User: The target is dual specificity protein phosphatase 12 from Glomeromycetes: MNFTDPNTINNLGWNMVISWRKENFELNHDQIGYLTNMYASEIFPRLYVGSTLAASDKAWLMDHNITHILSITDHPPQQFLESYKYKTIPIRDNDSTNIMEHFDATYDFIYHAIRENGNVLVHCHRGVSRSATIAIAYIMKNSQMVSTAAYNFVKAKRPIICPNQGFLNQLKLYESMGCHVIKTNPKYWSYLVRRWSRSIFLPVHV

The starting binder is a nanobody, numbered sequentially along its chain: DVQLVESGGGLVQPGGSLRLSCAASESFFRGNDMAWYRQGPGEQRELVAVITVSGTPFYADSVKGRFTISRDNAKNMVYLLMSNLRPEDTAVYYCNRLGWEPWGQGTQVTVSS

Computed backbone of the complex, before any changes:
Amino acid sequence: MNFTDPNTINNLGWNMVISWRKENFELNHDQIGYLTNMYASEIFPRLYVGSTLAASDKAWLMDHNITHILSITDHPPQQFLESYKYKTIPIRDNDSTNIMEHFDATYDFIYHAIRENGNVLVHCHRGVSRSATIAIAYIMKNSQMVSTAAYNFVKAKRPIICPNQGFLNQLKLYESMGCHVIKTNPKYWSYLVRRWSRSIFLPVHV
Amino acid sequence: DVQLVESGGGLVQPGGSLRLSCAASESFFRGNDMAWYRQGPGEQRELVAVITVSGTPFYADSVKGRFTISRDNAKNMVYLLMSNLRPEDTAVYYCNRLGWEPWGQGTQVTVSS
């Protein structure tokens, strides 16, 4: 059986990985890396950044002791409502999306979950842009990192992350506000005005 | 019980060098990324350097090229080699797991002529 074949993993799910472990099969580092990219990466103790595949696979969630699921997507799977604490931020992975307005609320969700000894999955579709951006913002505030340092730290843990340019710009703005979204800050007003001006002249995409 | 002990601080002239050490309990250290922070008088604690579990270092711009972070996984130790020290490096230096409680007492570094 080819452990790196995506059809094998997609068809059988994480239960196959658990079954291989019970049979004493040892995964090599390439296989672990492939599965980690497909599912989720632990970027910080008790904090995972990942995909809808991880959020939809009960075996994966149980094997990683997930207690809280933060979904950064307009199509959240929310399949296990009685088993996990859910929060949904229903946004798309667009350059013009205001993700920064959610940084304070998502910080509080992650922070409180971890203080209660929970394990948090922050996910979007592929775990490369929206969820990565939320995790970077969390680390900026929690660990007192500037945006470029937090980005590089998360990238080292999950090499496939690639936040869109609008999200990178918003992380820089968040840094300049001291990792708080301050509605009276002139820098935030300037962002809102520029965003509003662009929405008048640009087509709406859904 | 989690223990964190920073040491190696002291008084040094500008341009001098110091090596800070951090001894951590196995439960605090093993499998975790580690960092050095510093806090000057009346200032907020700021990140200086990070060393990942795999040994990849990251540095604040203010210390890049002058400081070297390292770890010894066998001894549960983290080190900070500080070279070409400046008066603005004067602070209490803390070793930590990227902002997690608890914090140690820190070790004082004073750079003065």

Expert: Every structure and binding effect discussed here is a computed prediction, not a measurement.

User: Would the binder variant with Asp33 to Glu, in CDR1, bind less well than the starting design?

Expert: Yes, it is predicted to bind less well. Glutamate keeps the negative charge and extends it by one carbon. Neither design has a reliable placement on the target, so contacts cannot explain the loss. The starting design remains the current lead.

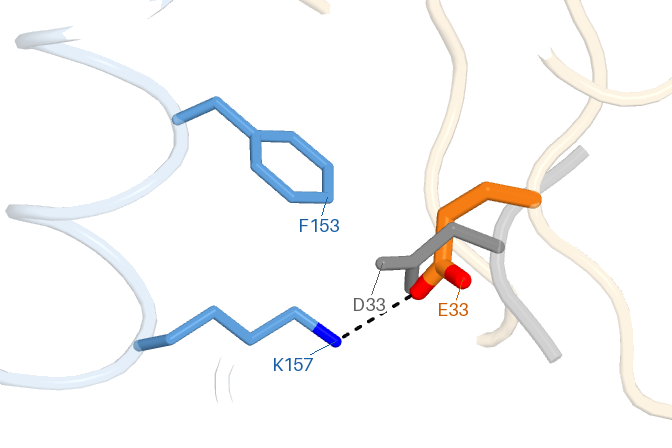
Binder Asp33 to Glu, with the old side chain gray, the new one orange, and target Phe153 and Lys157 blue. Here and below, any dashes link polar atoms that lie close in one sampled model; the text goes by what most predictions agree on, which may be fewer bonds.

User: Does Phe58 to Thr, in CDR2, make binding tighter or looser?

Expert: Looser, by prediction, so the substitution is dropped. A large aromatic ring gives way to a small polar side chain, and the binder's position stays too uncertain to say why that hurts.

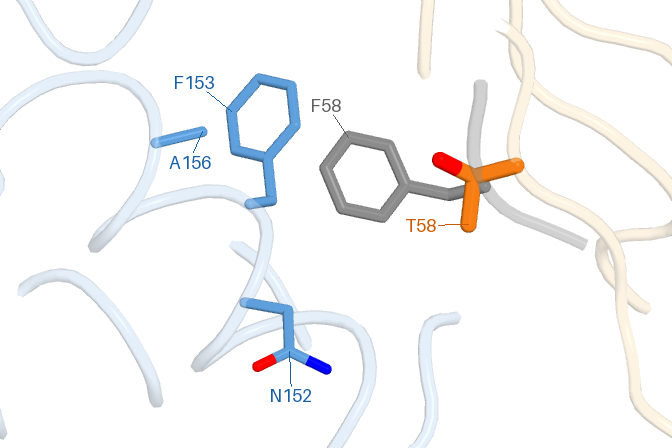
Binder Phe58 to Thr, with target Asn152, Phe153 and Ala156.

User: Are Asp33 to Ser, Val50 to Ile, Phe58 to Leu and Leu98 to Val tolerated together?

Expert: No, predicted affinity falls, and the current lead stands. This variant removes a charge from CDR1 and reshapes hydrophobic side chains in CDR2 and CDR3. No dependable binding mode emerges, and no single substitution can be blamed.

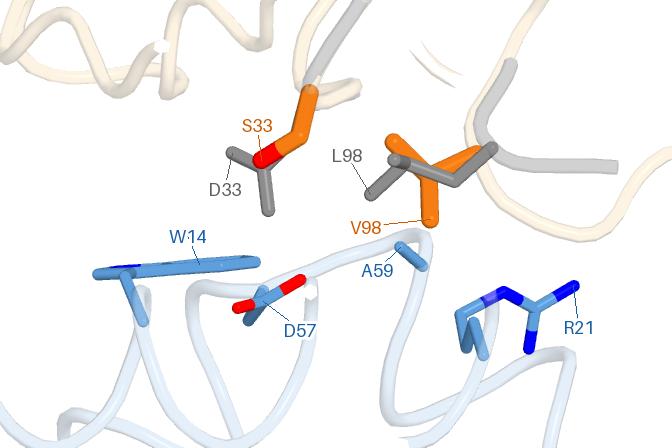
Binder Leu98 to Val and Asp33 to Ser, with the old binder overlaid on the new pose beside target Trp14, Arg21, Asp57 and Ala59.

User: Does Leu98 to Pro, in CDR3, impair binding?

Expert: Yes, modelled binding is impaired, so leucine stays. Proline restricts the backbone and removes its amide hydrogen, but without a trustworthy complex, neither effect can be tied to the result.

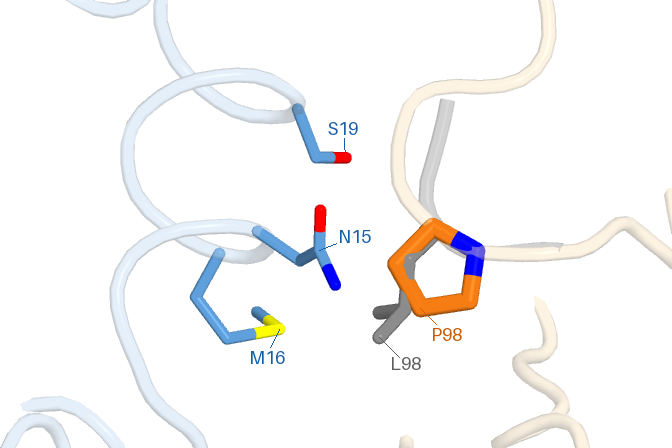
Binder Leu98 to Pro, with the old binder overlaid on the new pose beside target Asn15, Met16 and Ser19.

User: Would you keep or drop Trp100 to Val, also in CDR3?

Expert: Drop it; binding is expected to suffer. Valine offers far less surface than tryptophan, though what either would touch is unresolved.

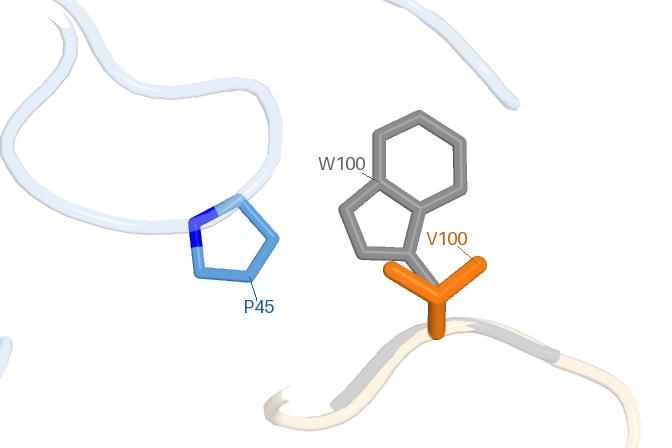
Binder Trp100 to Val, with the old binder overlaid on the new pose beside target Pro45.

User: Would the Asp33 to Asn variant bind less well than the current lead?

Expert: Yes, its computed binding is weaker, so aspartate stays. Asparagine is similar in size but neutral. Charge may matter, although glutamate shows that charge alone is not enough, and the placement remains doubtful.

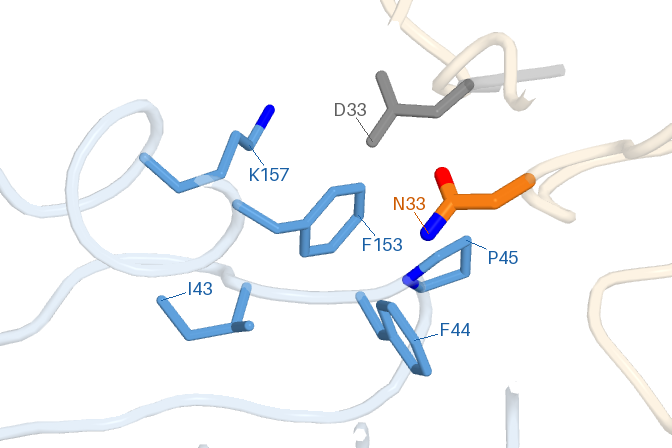
Binder Asp33 to Asn, with target Ile43, Phe44, Pro45, Phe153 and Lys157.

User: Does the Asp33 to Trp variant bind more tightly or more loosely?

Expert: More loosely, the prediction says, and it is set aside. The bulky ring brings no credible pose. Longer, neutral and aromatic replacements all lose, which suggests that this position prefers a short acidic side chain.

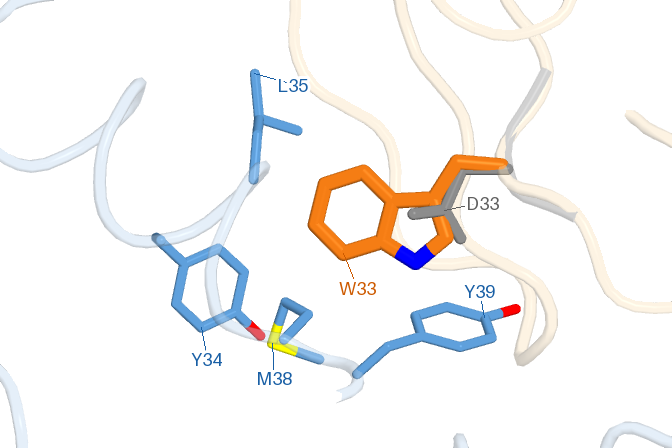
Binder Asp33 to Trp, with the old binder overlaid on the new pose beside target Tyr34, Leu35, Met38 and Tyr39.

User: Is the combination of Val53 to Thr, Phe58 to Ile, Gly99 to Tyr and Trp100 to Asn tolerated without loss of affinity?

Expert: Yes, and predicted affinity improves greatly. The binder now has a well-defined position, and this variant becomes the current lead.

In CDR2, Ile58 rests against target Ala149, Asn152 and Phe153, a helical surface that plausibly suits a compact hydrophobic side chain, while Thr53 only grazes target Lys157. In CDR3, Tyr99 meets target Phe44, supplying an aromatic ring where glycine has no side chain. Binder Asn100 makes no consistent contact. The new packing at positions 58 and 99 may drive the gain, but this variant cannot separate the four substitutions.

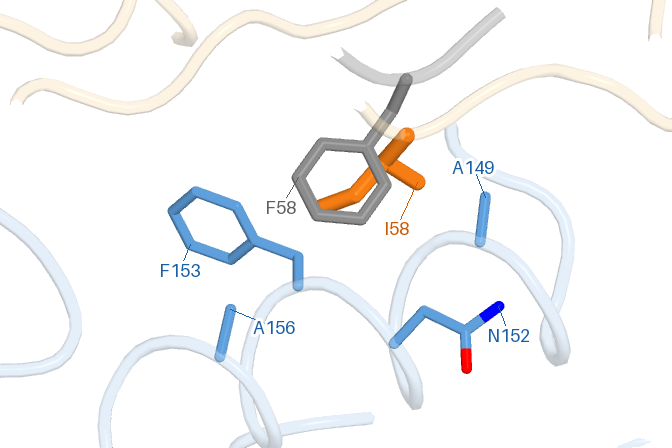
Binder Phe58 to Ile, with target Ala149, Asn152, Phe153 and Ala156.

User: Does Ile58 to Gln impair binding?

Expert: Yes, predicted binding is severely impaired, so isoleucine stays. Isoleucine covers target Ala149, Asn152 and Phe153, whereas with glutamine the whole binder loses its reliable placement. A flexible polar amide is probably a poor match for this largely nonpolar patch.

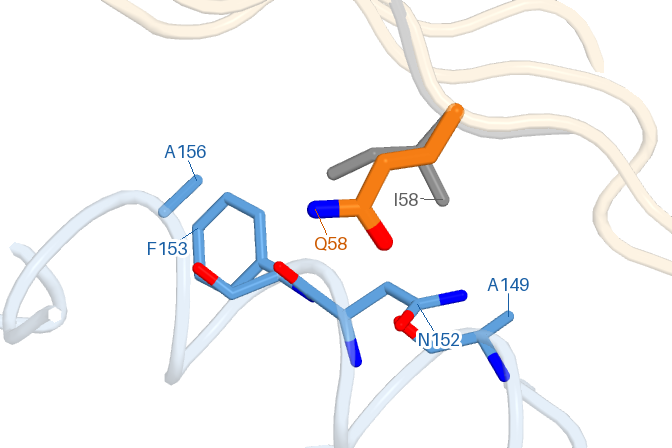
Binder Ile58 to Gln, with the variant overlaid on the earlier pose beside target Ala149, Asn152, Phe153 and Ala156.

User: Would you keep or drop Thr52 to Val, in CDR2?

Expert: Keep it; computed binding improves, making this the current lead. Threonine touches target Phe153, and valine holds that contact while also reaching target Lys157. Exchanging a hydroxyl for a methyl preserves the branched shape and probably better suits the phenyl ring and lysine's hydrocarbon stem.

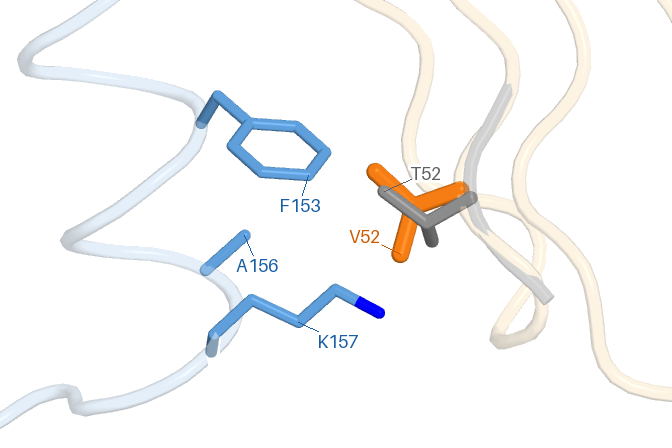
Binder Thr52 to Val, with target Phe153, Ala156 and Lys157.

User: Would the variant with Glu101 to Asp, in CDR3, bind less well than the current lead?

Expert: No, it is predicted to bind better, and Asp101 is carried forward. The side chain shortens while keeping its charge. Neither residue makes lasting contact with the target, so the contacts leave this gain unexplained.

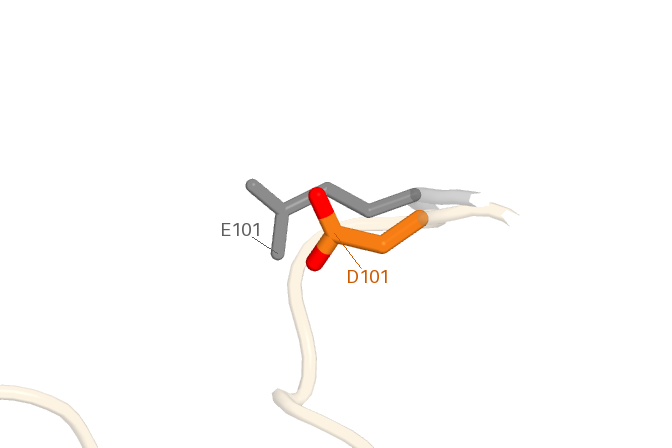
Binder Glu101 to Asp, with no target residue near enough to draw.

User: Does Leu98 to His tighten or loosen binding?

Expert: It loosens modelled binding sharply, so leucine is retained. In the current lead, Leu98 nestles among target Phe44, Met145 and Phe153, and its backbone hydrogen-bonds to target Ser143. With histidine, the binder no longer settles convincingly. A flat, polar imidazole likely fits this hydrophobic cluster badly.

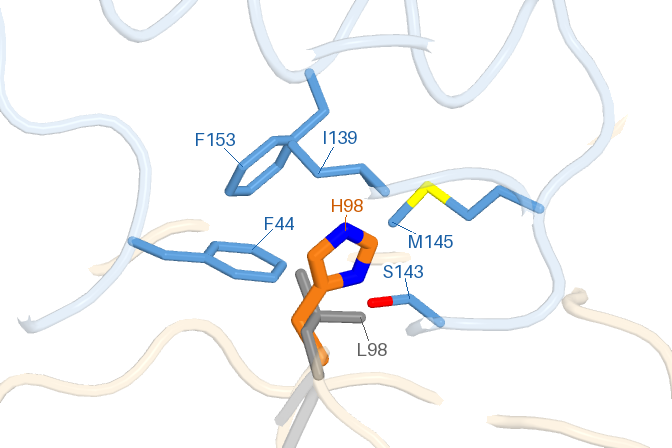
Binder Leu98 to His, with the variant overlaid on the earlier pose beside target Phe44, Ile139, Ser143, Met145 and Phe153.

User: Is Leu98 to Ile tolerated without loss of affinity?

Expert: Yes, expected affinity is about unchanged. Isoleucine touches the same target residues, Phe44, Met145 and Phe153, and preserves the backbone hydrogen bond to Ser143. The site seems to accept either branching pattern. With no gain, the current lead keeps leucine.

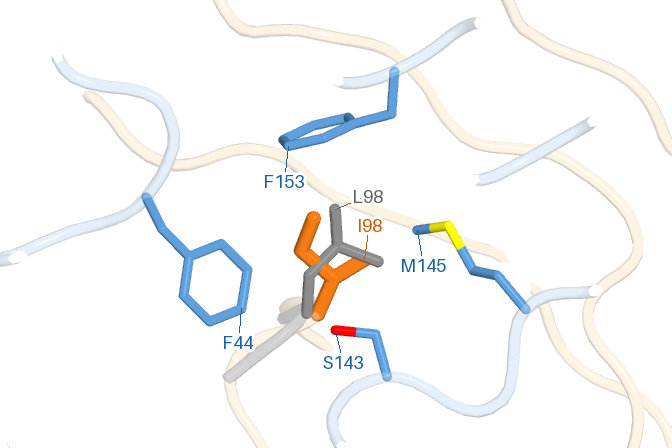
Binder Leu98 to Ile, with target Phe44, Ser143, Met145 and Phe153.

User: Does Tyr99 to Gly impair binding?

Expert: Yes, predicted binding weakens, so tyrosine stays. In the current lead it lies against target Phe44 and Pro45, whereas glycine has no stable contact. This reversal isolates one of the four earlier substitutions and supports a contribution from Tyr99, probably through ring packing, though glycine may also make the loop more flexible.

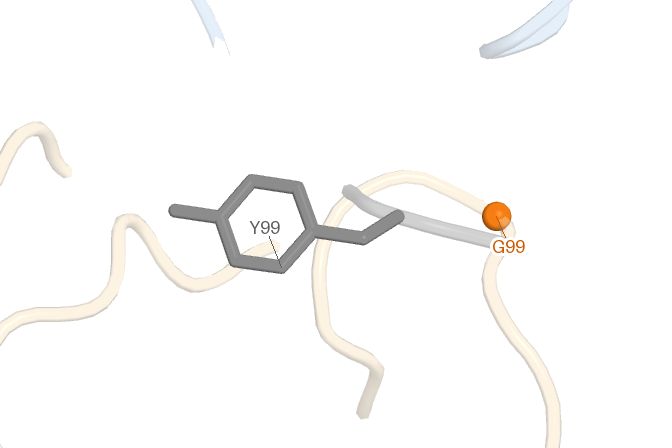
Binder Tyr99 to Gly, with the old binder overlaid on the new pose and no target residue near enough to draw.

User: Would you keep or drop Leu98 to Pro on the current lead?

Expert: Either way; computed binding hardly shifts, and leucine remains. Proline keeps the backbone hydrogen bond to target Ser143 and the contact with Phe153, but gives up Phe44 and Met145. Meanwhile, binder Asn100 gains a contact with target Asn142, which may compensate. The same substitution is unfavorable in the starting design, so its effect depends on the surrounding sequence.

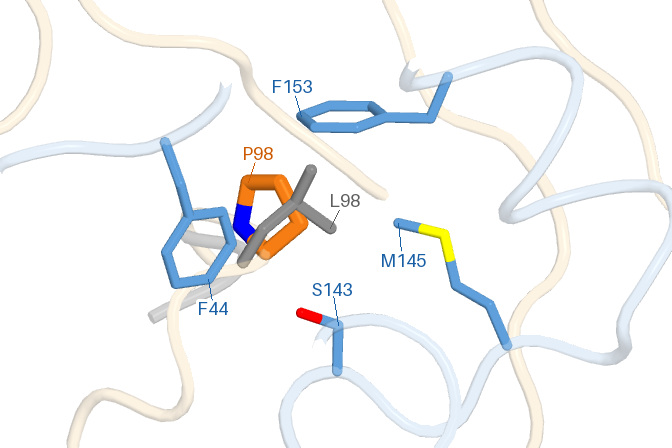
Binder Leu98 to Pro, with target Phe44, Ser143, Met145 and Phe153.

User: Which design is best overall?

Expert: The best carries Thr52 to Val, Val53 to Thr, Phe58 to Ile, Gly99 to Tyr, Trp100 to Asn and Glu101 to Asp. It has a confidently modelled interface and is predicted to bind far better than the starting design.

Its sequence is: DVQLVESGGGLVQPGGSLRLSCAASESFFRGNDMAWYRQGPGEQRELVAVIVTSGTPIYADSVKGRFTISRDNAKNMVYLLMSNLRPEDTAVYYCNRLYNDPWGQGTQVTVSS

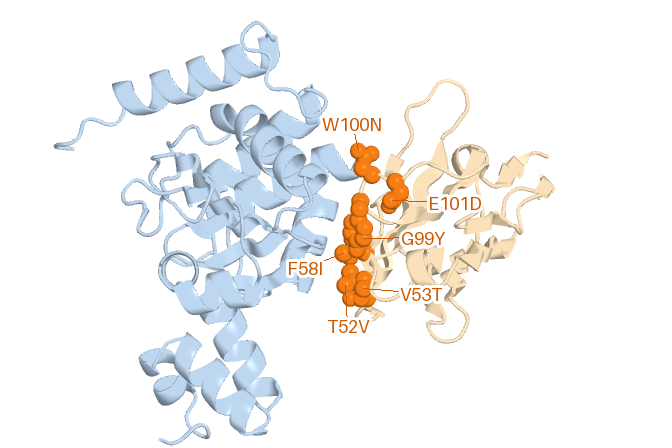
The whole final complex, with the target pale blue, the binder pale orange, and side chains that differ from the start as orange spheres.

User: What does this target want from a binder?

Expert: The predictions favor hydrophobic coverage of target Phe153 and its surroundings. Binder Val50, Val52, Ile58 and Leu98 all converge on that ring, with compact aliphatic side chains preferred at 52 and 58. Position 98 accepts leucine, isoleucine or, in the final setting, proline, each keeping the backbone hydrogen bond to target Ser143. Tyrosine at 99 extends the interface over target Phe44 and Pro45.

Binder Asp33 also touches target Phe153 and forms a salt bridge with Lys157, consistent with a preference for a short acid, although its replacements are compared only in the starting design. In the framework, Tyr37 hydrogen-bonds to the backbone of target Ser143, and Leu47 contacts target Met145; neither is varied. Aspartate is favored over glutamate at binder position 101 without an evident contact.

The predictions argue against replacing binder Asp33, removing the ring at 99 and, above all, putting polar side chains such as glutamine at 58 or histidine at 98 against the target's hydrophobic patch.